Tuning a minibinder against a jellyfish phosphohydrolase

The starting design was a 70-residue helical minibinder, and the model could not settle on where it sat against its target, diphosphoinositol polyphosphate phosphohydrolase 2-like isoform X1 from Rhopilema esculentum. Nothing here was measured: structures and outcomes alike are computational predictions.

Target sequence, possibly one domain of the protein: MKERIIDLRTYDKEGFKRRAGCVCIKDERKSEVLLVSSSKYVNKWIIPGGAIEPGEDPVSAAVREVEEEAGVRGSVVGFLGIFQNDVSKSRTYIYILKVDNECTYMENKENRQIKWFAVQQALEELCHKPVQQKYLLKMMSKISTSGVEGNESYMENIIT

Starting binder: MLTFQELLERAVEKAKKLRPKYADNEEKFREEIREILEEFRDNGLLEKFFISDKGLEPLVDIVLDELDER

A model of the two together, with the target as the first chain:
């Protein structure tokens, strides 16, 4: 009759899984990004992220997932948008997180490898994840607009 | 050498001029944008930003997004 399975995932009104993650950068030049090893595919790299849990706002989920998967902390310095993946039926909020200069890389809870890549190399590594390539391309498109703080408040469009 | 922003700006400008012609045919408009980017690739303008053709569709989507923001 009324058996309930506790589901820590959340879904939007159209049935897409709600996810969050971060493009992690070393500094404001945005020339290098941090990738984590895939738990599903041998020798593949991904951008860290995961499910937004019930009652959790997207930016908090993004920061939590980065800490859990990559073992790093930092400051959220931007928002790239919400990216739809039709294969996985997900919509992912993607922030830019500047990793603290004094960050001591902690053991991540998932025992994943982490590595810094030049952005162009990260694009190569993400060929198996074309939606994640869009995260990087979107960030690259914004580099020439340094000092435009107001544009972020208008970023509610879903990037498909 | 073009920067990524200058290359993107060129693609957006070319696409903007084509948009009225394809206002009722989004699929064809996407094809036209893809052709612009393929021309850039064939002229060696994309190689320092991508290593394969798999990056073209994500870039088409970014061009479309930039058009919608203007």
């Amino acid at each position: 009759m009324k058996e309930r399975i506790i589901d820590l995932r959340t879904y939007d009104k159209e049935g897409f899984k709600r996810r969050a993650g971060c493009v992690c950068i070393k500094d404001e030049r945005k020339s290098e990004v941090l990738l984590v090893s895939s738990s599903k595919y041998v020798n593949k790299w991904i951008i860290p992220g995961g499910a937004i849990e019930p009652g959790e706002d997207p930016v908090s989920a993004a920061v939590r997932e980065v800490e859990e998967e990559a073992g790093v902390r930092g400051s959220v310095v931007g928002f790239l948008g919400i990216f739809q993946n039709d294969v996985s039926k997900s919509r992912t909020y993607i922030y830019i997180l500047k990793v603290d200069n004094e960050c001591t890389y902690m053991e991540n809870k998932e025992n994943r490898q982490i590595k810094w890549f030049a952005v162009q190399q990260a694009l190569e590594e993400l060929c198996h994840k074309p939606v994640q390539q869009k995260y990087l391309l979107k960030m690259m498109s914004k580099i020439s607009t340094s000092g435009v703080e107001g544009n972020e408040s208008y970023m509610e469009n879903i990037i498909t | 050498m073009l920067t990524f922003q200058e290359l993107l700006e060129r693609a957006v400008e070319k696409a903007k001029k084509l948009r009225p012609k394809y206002a009722d045919n989004e699929e064809k408009f996407r094809e036209e944008i893809r052709e612009i980017l393929e021309e850039f690739r064939d002229n060696g303008l994309l190689e320092k930003f991508f290593i394969s053709d798999k990056g073209l569709e994500p870039l088409v989507d970014i061009v479309l997004d930039e058009l919608d923001e203007r």

Each variant was made from the best design so far, the incumbent, and compared with it. All changes were in the binder.

1. Changing P to S at position 58, D to Q at 61 and D to W at 65 was predicted to destabilize the complex. The changes removed a proline and two negative charges from helix 3. Neither design docked convincingly, so contacts could not explain the loss.

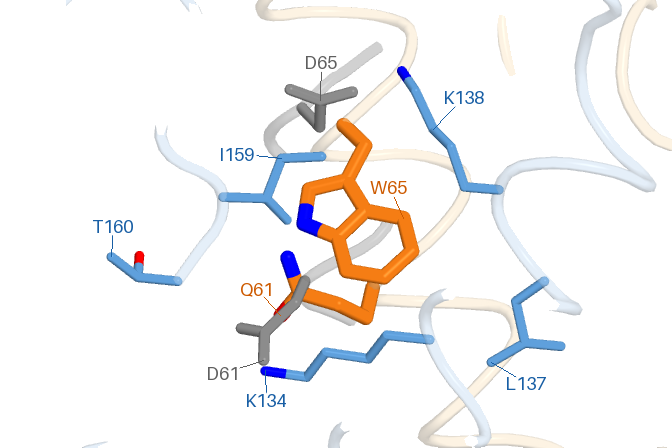
D to W at 65 and D to Q at 61 with target K134, L137 and K138, showing old side chains in gray, new ones in orange and target residues in blue. Throughout, dashed lines are the polar contacts of just the one model drawn; some don't hold up in repeat predictions, and the text doesn't count them.

2. According to the model, Q to W at position 5 with F to R at 49 decreased binding. Helix 1 gained a large aromatic, and a loop traded one for a charge. The binder's placement remained too uncertain to suggest a reason.

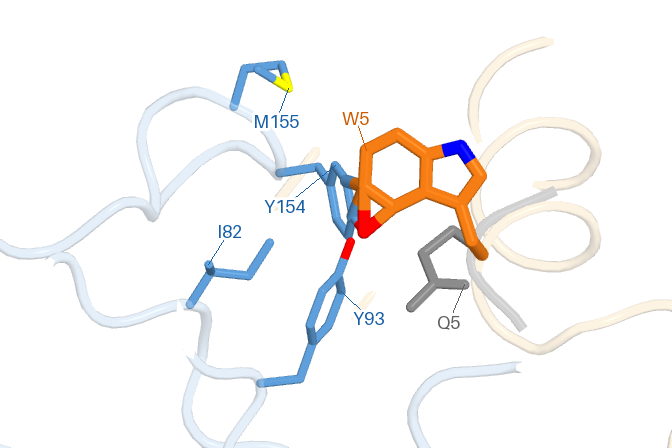
Q to W at 5 with target I82, Y93, Y154 and M155, the old binder overlaid on the new pose.

3. The variant with D to Q at position 65 and E to M at 66 lost to the incumbent on predicted affinity. It neutralized neighboring acids on helix 3, again without a reliable pose to interpret.

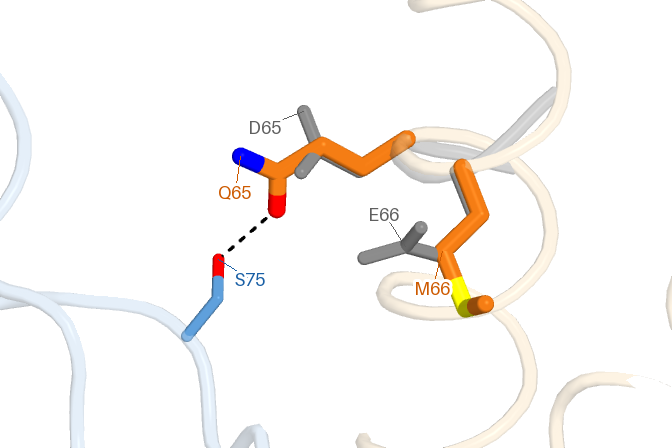
D to Q at 65 and E to M at 66 with target S75, the old binder overlaid on the new pose.

4. For Q to K at position 5, F to W at 40 and G to A at 55, the computed consequence was a large gain in complex formation. A credible pose emerged. K5 in helix 1 rested against target S141, and A55 in a loop grazed target Q133 and L137. W40 in helix 2 lay against target I158 and I159 and hydrogen-bonded to the I158 backbone. Tryptophan offers both a broad nonpolar face and a ring NH, which may have suited that spot, though no change could be credited individually. This variant became the incumbent.

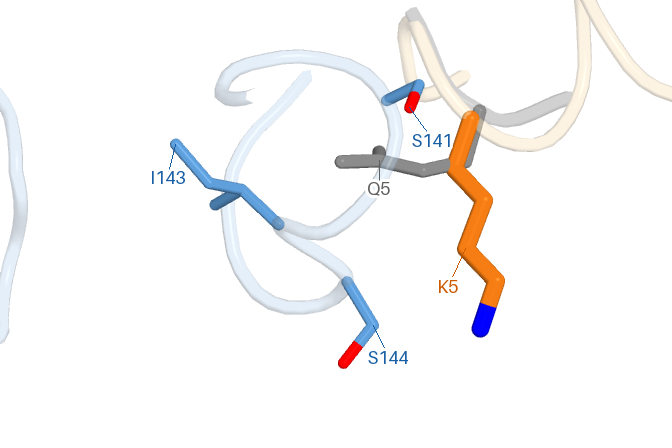
Q to K at 5 with target S141, I143 and S144, the old binder overlaid on the new pose.

5. Changing L to W at position 2, T to N at 3 and R to H at 10 destabilized the modelled complex. In the opening loop, W2 kept the backbone hydrogen bond to target V148 and reached target I159, but N3 only skimmed the target loop that T3 had rested on. In helix 1, the shorter, mostly neutral H10 lacked arginine's salt bridge to target E156. W40 also lost its hydrogen bond. These losses may have outweighed the new nonpolar contact.

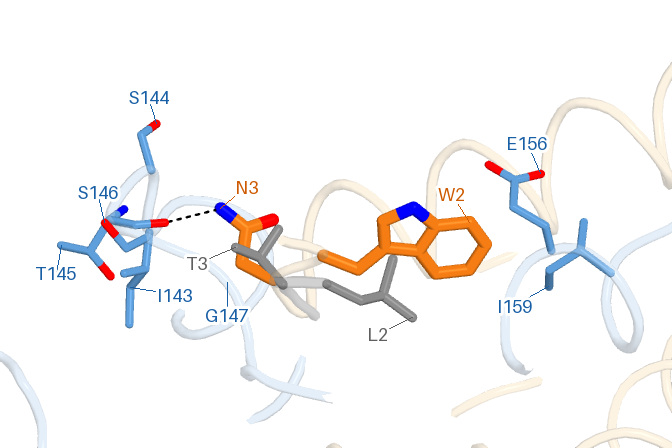
L to W at 2 and T to N at 3 with target I143 through G147, E156 and I159.

6. In the model, K to Q at position 48 with I to L at 51 sharply decreased binding. Both were loop residues. Q48 still met target V148, while L51 added faint contacts with target L123 and M140. Elsewhere, K14 left target T160 and W40 lost its hydrogen bond, but the local contacts did little to explain so large a drop.

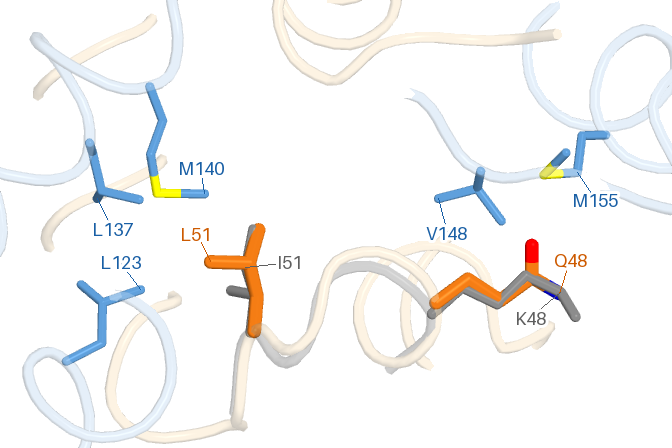
K to Q at 48 and I to L at 51 with target L123, L137, M140, V148 and M155.

7. The variant with L to R at position 8, R to E at 10 and D to R at 65 lost heavily on predicted affinity, and no dependable pose remained. In the incumbent, L8 had grazed target S141, R10 had paired with target E156, and D65 had lain near target K134. Reversing the charges at 10 and 65 plausibly introduced repulsion at both places.

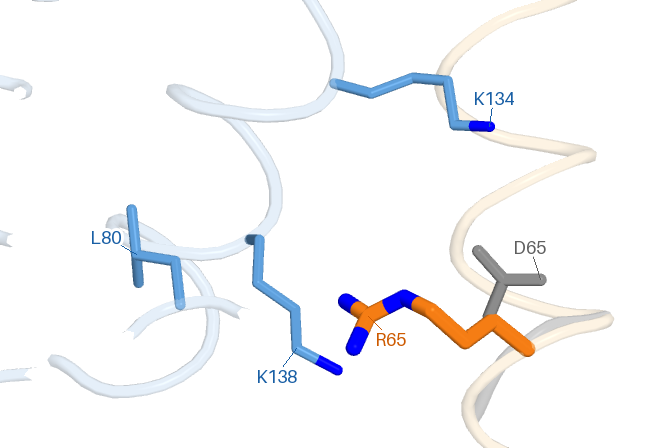
D to R at 65 with target L80, K134 and K138, the variant overlaid on the earlier design's pose.

8. For F to L at position 4 and R to T at 10, both in helix 1, the computed consequence was a large loss. F4 had spanned target L137, M140 and S141, whereas the smaller leucine missed L137. T10 formed no salt bridge and only brushed target I159. Binder I51 and L59 closed in on L137, apparently without making up the difference.

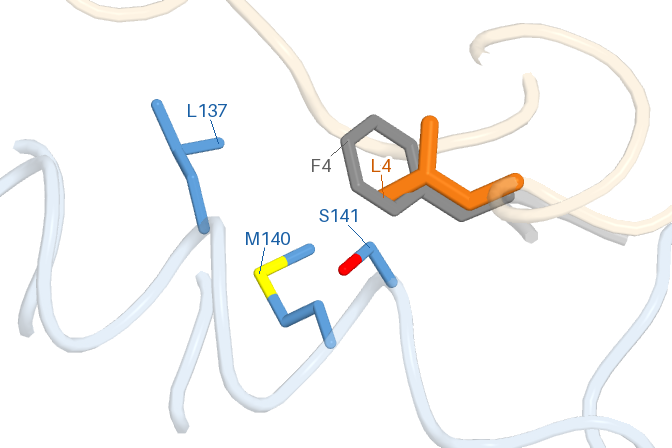
F to L at 4 with target L137, M140 and S141.

9. Changing F to S at position 4 and F to Y at 49 was predicted to destabilize the complex greatly. The small, polar S4 retained only target M140, and loop residue 49 moved from target V148 to M155. The pose shifted, costing hydrogen bonds at the binder's N terminus and bringing binder D53 close to the like-charged target E124. As with leucine, poorer coverage of the nonpolar patch by position 4 may have contributed.

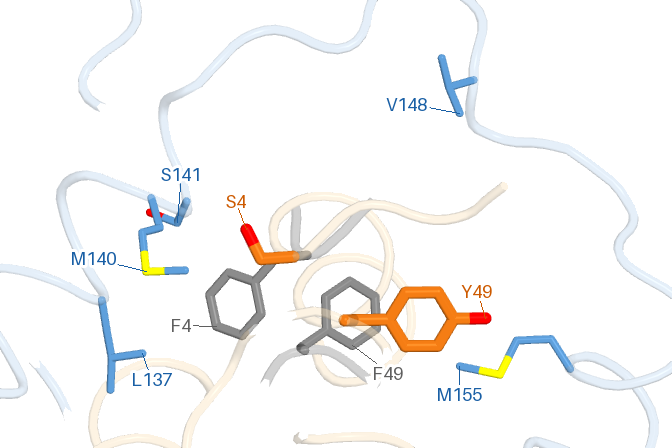
F to S at 4 and F to Y at 49 with target L137, M140, S141, V148 and M155.

10. According to the model, L to A at position 59 with I to F at 62 greatly decreased binding. Both sat in helix 3. Position 59 touched target L137 only lightly either way. I62 had nestled against target K134, L137 and K138, while F62 traded K134 for S141, with which binder K5 lost contact. The ring may have crowded this spot, or alanine may have weakened the binder's own core.

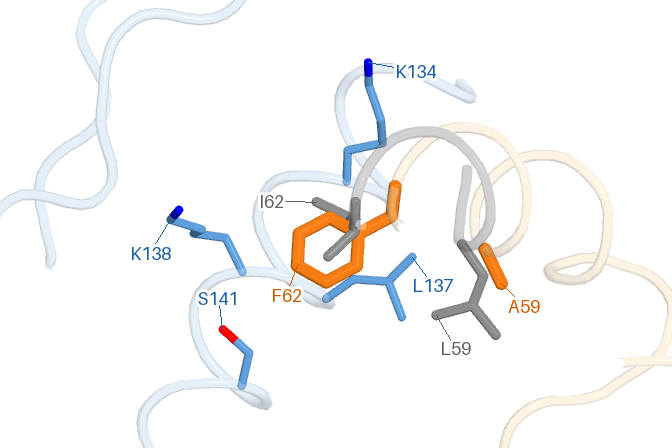
I to F at 62 and L to A at 59 with target K134, L137, K138 and S141.

11. The variant with K to L at position 5, K to A at 48 and I to Y at 62 fell far behind the incumbent on predicted affinity. The original residues had contacted target S141, V148 and the K134 to K138 stretch, respectively, and the variant could not be placed reliably. Crowding by an aromatic at 62 was again possible, but so was a cost from removing either lysine.

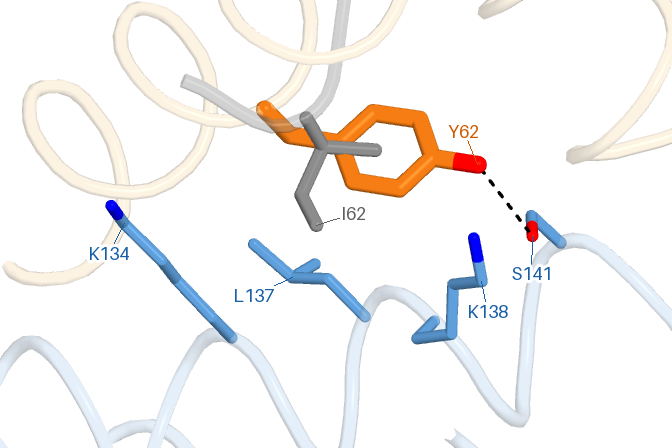
I to Y at 62 with target K134, L137, K138 and S141.

12. For E to K at position 35 and F to I at 50, the computed consequence was a gain. Position 35, in helix 2, had no lasting target contact before or after. In the loop, F50 had leaned on target Q120, while I50 lightly touched Q120, L123 and L137. Around it, the K48 backbone hydrogen-bonded to Q120, I51 settled against Q120, and L45 reached target I159, although the N terminus lost contacts, including its bond to target V148. The smaller side chain may have let the loop reseat, but the charge reversal could also have mattered. Both changes were carried into the new incumbent.

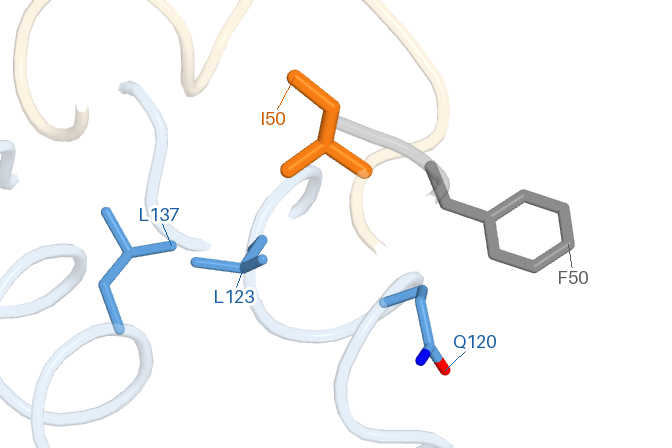
F to I at 50 with target Q120, L123 and L137.

13. Changing T to Y at position 3 and E to W at 66 strongly destabilized the modelled complex. Position 3 left target T145 for Y154 and M155. At the end of helix 3, W66 met target S141 in place of glutamate's salt bridge to target K138. The pose shifted, and L2, N43 and L45 lost contacts with the target's last helix. Added bulk and a missing charge pair were both plausible causes.

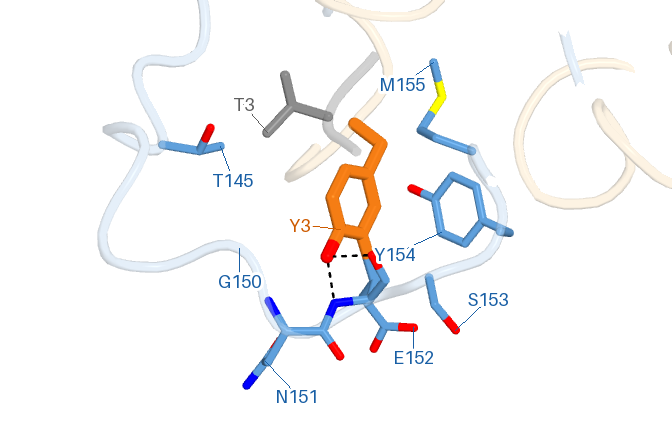
T to Y at 3 with target T145 and G150 through M155.

14. In the model, L to V at position 45 with D to S at 65 markedly decreased binding. Loop residue L45 had covered target M155, I158 and I159, and the shorter valine missed M155. S65 lost aspartate's salt bridge to target K134. The N terminus regained earlier contacts while K48 and I51 let go of target Q120, suggesting that those N-terminal contacts could not compensate.

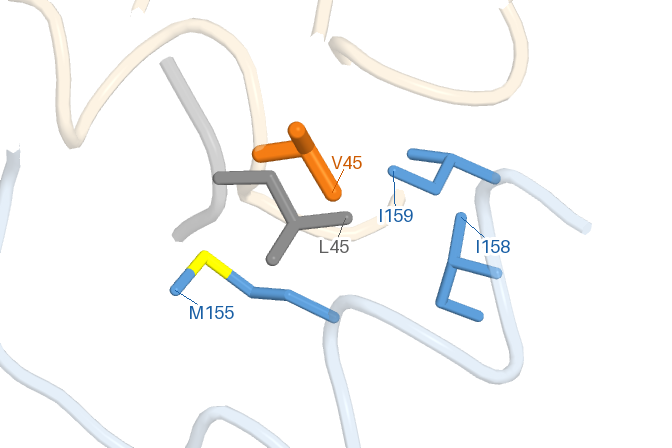
L to V at 45 with target M155, I158 and I159.

15. The variant with K to L at position 54 and D to A at 65 lost badly on predicted affinity, and its placement became uncertain. Loop residue K54 had lain along target E124 and C127, forming a salt bridge with E124 and a backbone hydrogen bond to target Q133. Neither leucine nor alanine can pair with a charge, so the variant probably suffered from giving up the bridges to both E124 and K134.

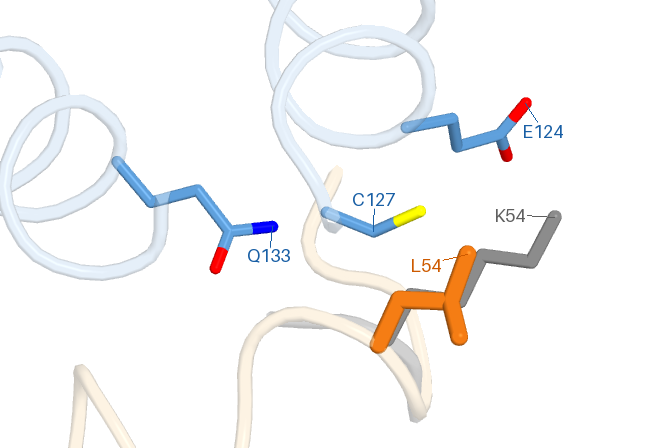
K to L at 54 with target E124, C127 and Q133.

16. For M to H at position 1 and N to W at 43, the computed consequence was a large loss. M1 had rested on target E152, whereas H1 only brushed target G147 to E149. In helix 2, N43 had met target I158, but W43 contacted target Y154 and N157 instead. L2 and R10 lost target I159, and F4 lost target L137. Despite some new contacts, the bulky ring may have pushed the binder off these nonpolar patches.

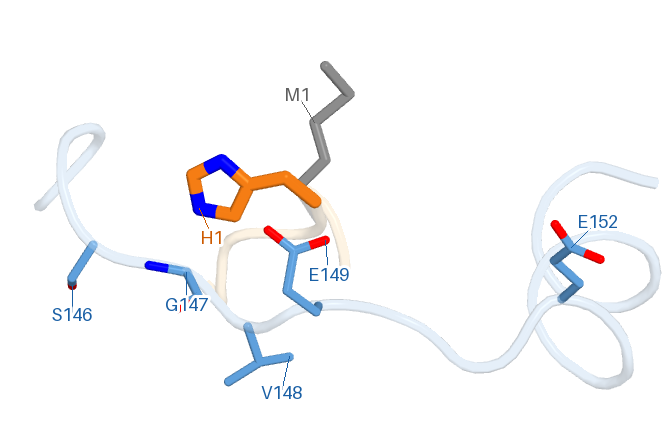
M to H at 1 with target S146 through E149 and E152.

The best design overall was variant 12, which combined K5, K35, W40, I50 and A55. It had a confidently modelled interface and was predicted to bind far better than the start.

Final binder: MLTFKELLERAVEKAKKLRPKYADNEEKFREEIRKILEEWRDNGLLEKFIISDKALEPLVDIVLDELDER

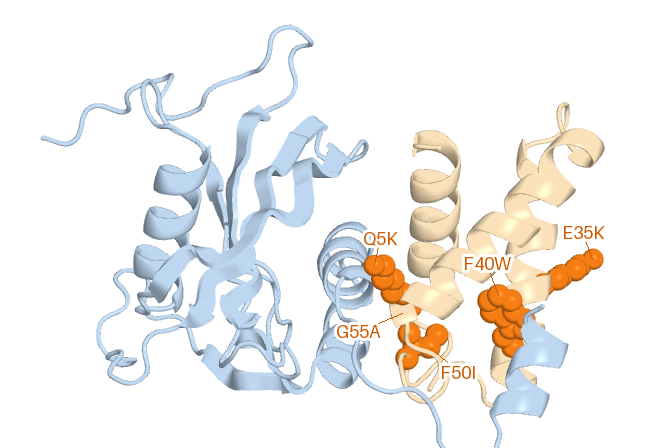
The final complex, with the target in pale blue, the binder in pale orange and the side chains that differ from the start as orange spheres.

Because changes always came in groups, lessons about single positions are inferences. The predictions favor a binder that covers two nonpolar patches. Around target L137 and M140, they favor an aromatic F4 alongside aliphatic L59 and I62. On target M155, I158 and I159, they favor W40 and the full reach of L45, supported by L2 and a compact N43. The binder loop from 48 to 55 lies along target Q120 to C127, with I51 against the surface and S52 hydrogen-bonded to E124.

Around these patches, the predictions favor complementary charges: binder R10 with target E156, K54 with E124, D65 with K134 and E66 with K138. They argue against removing or reversing those charges, shrinking positions 4 or 45, and placing aromatic rings at 3, 43, 62 or 66.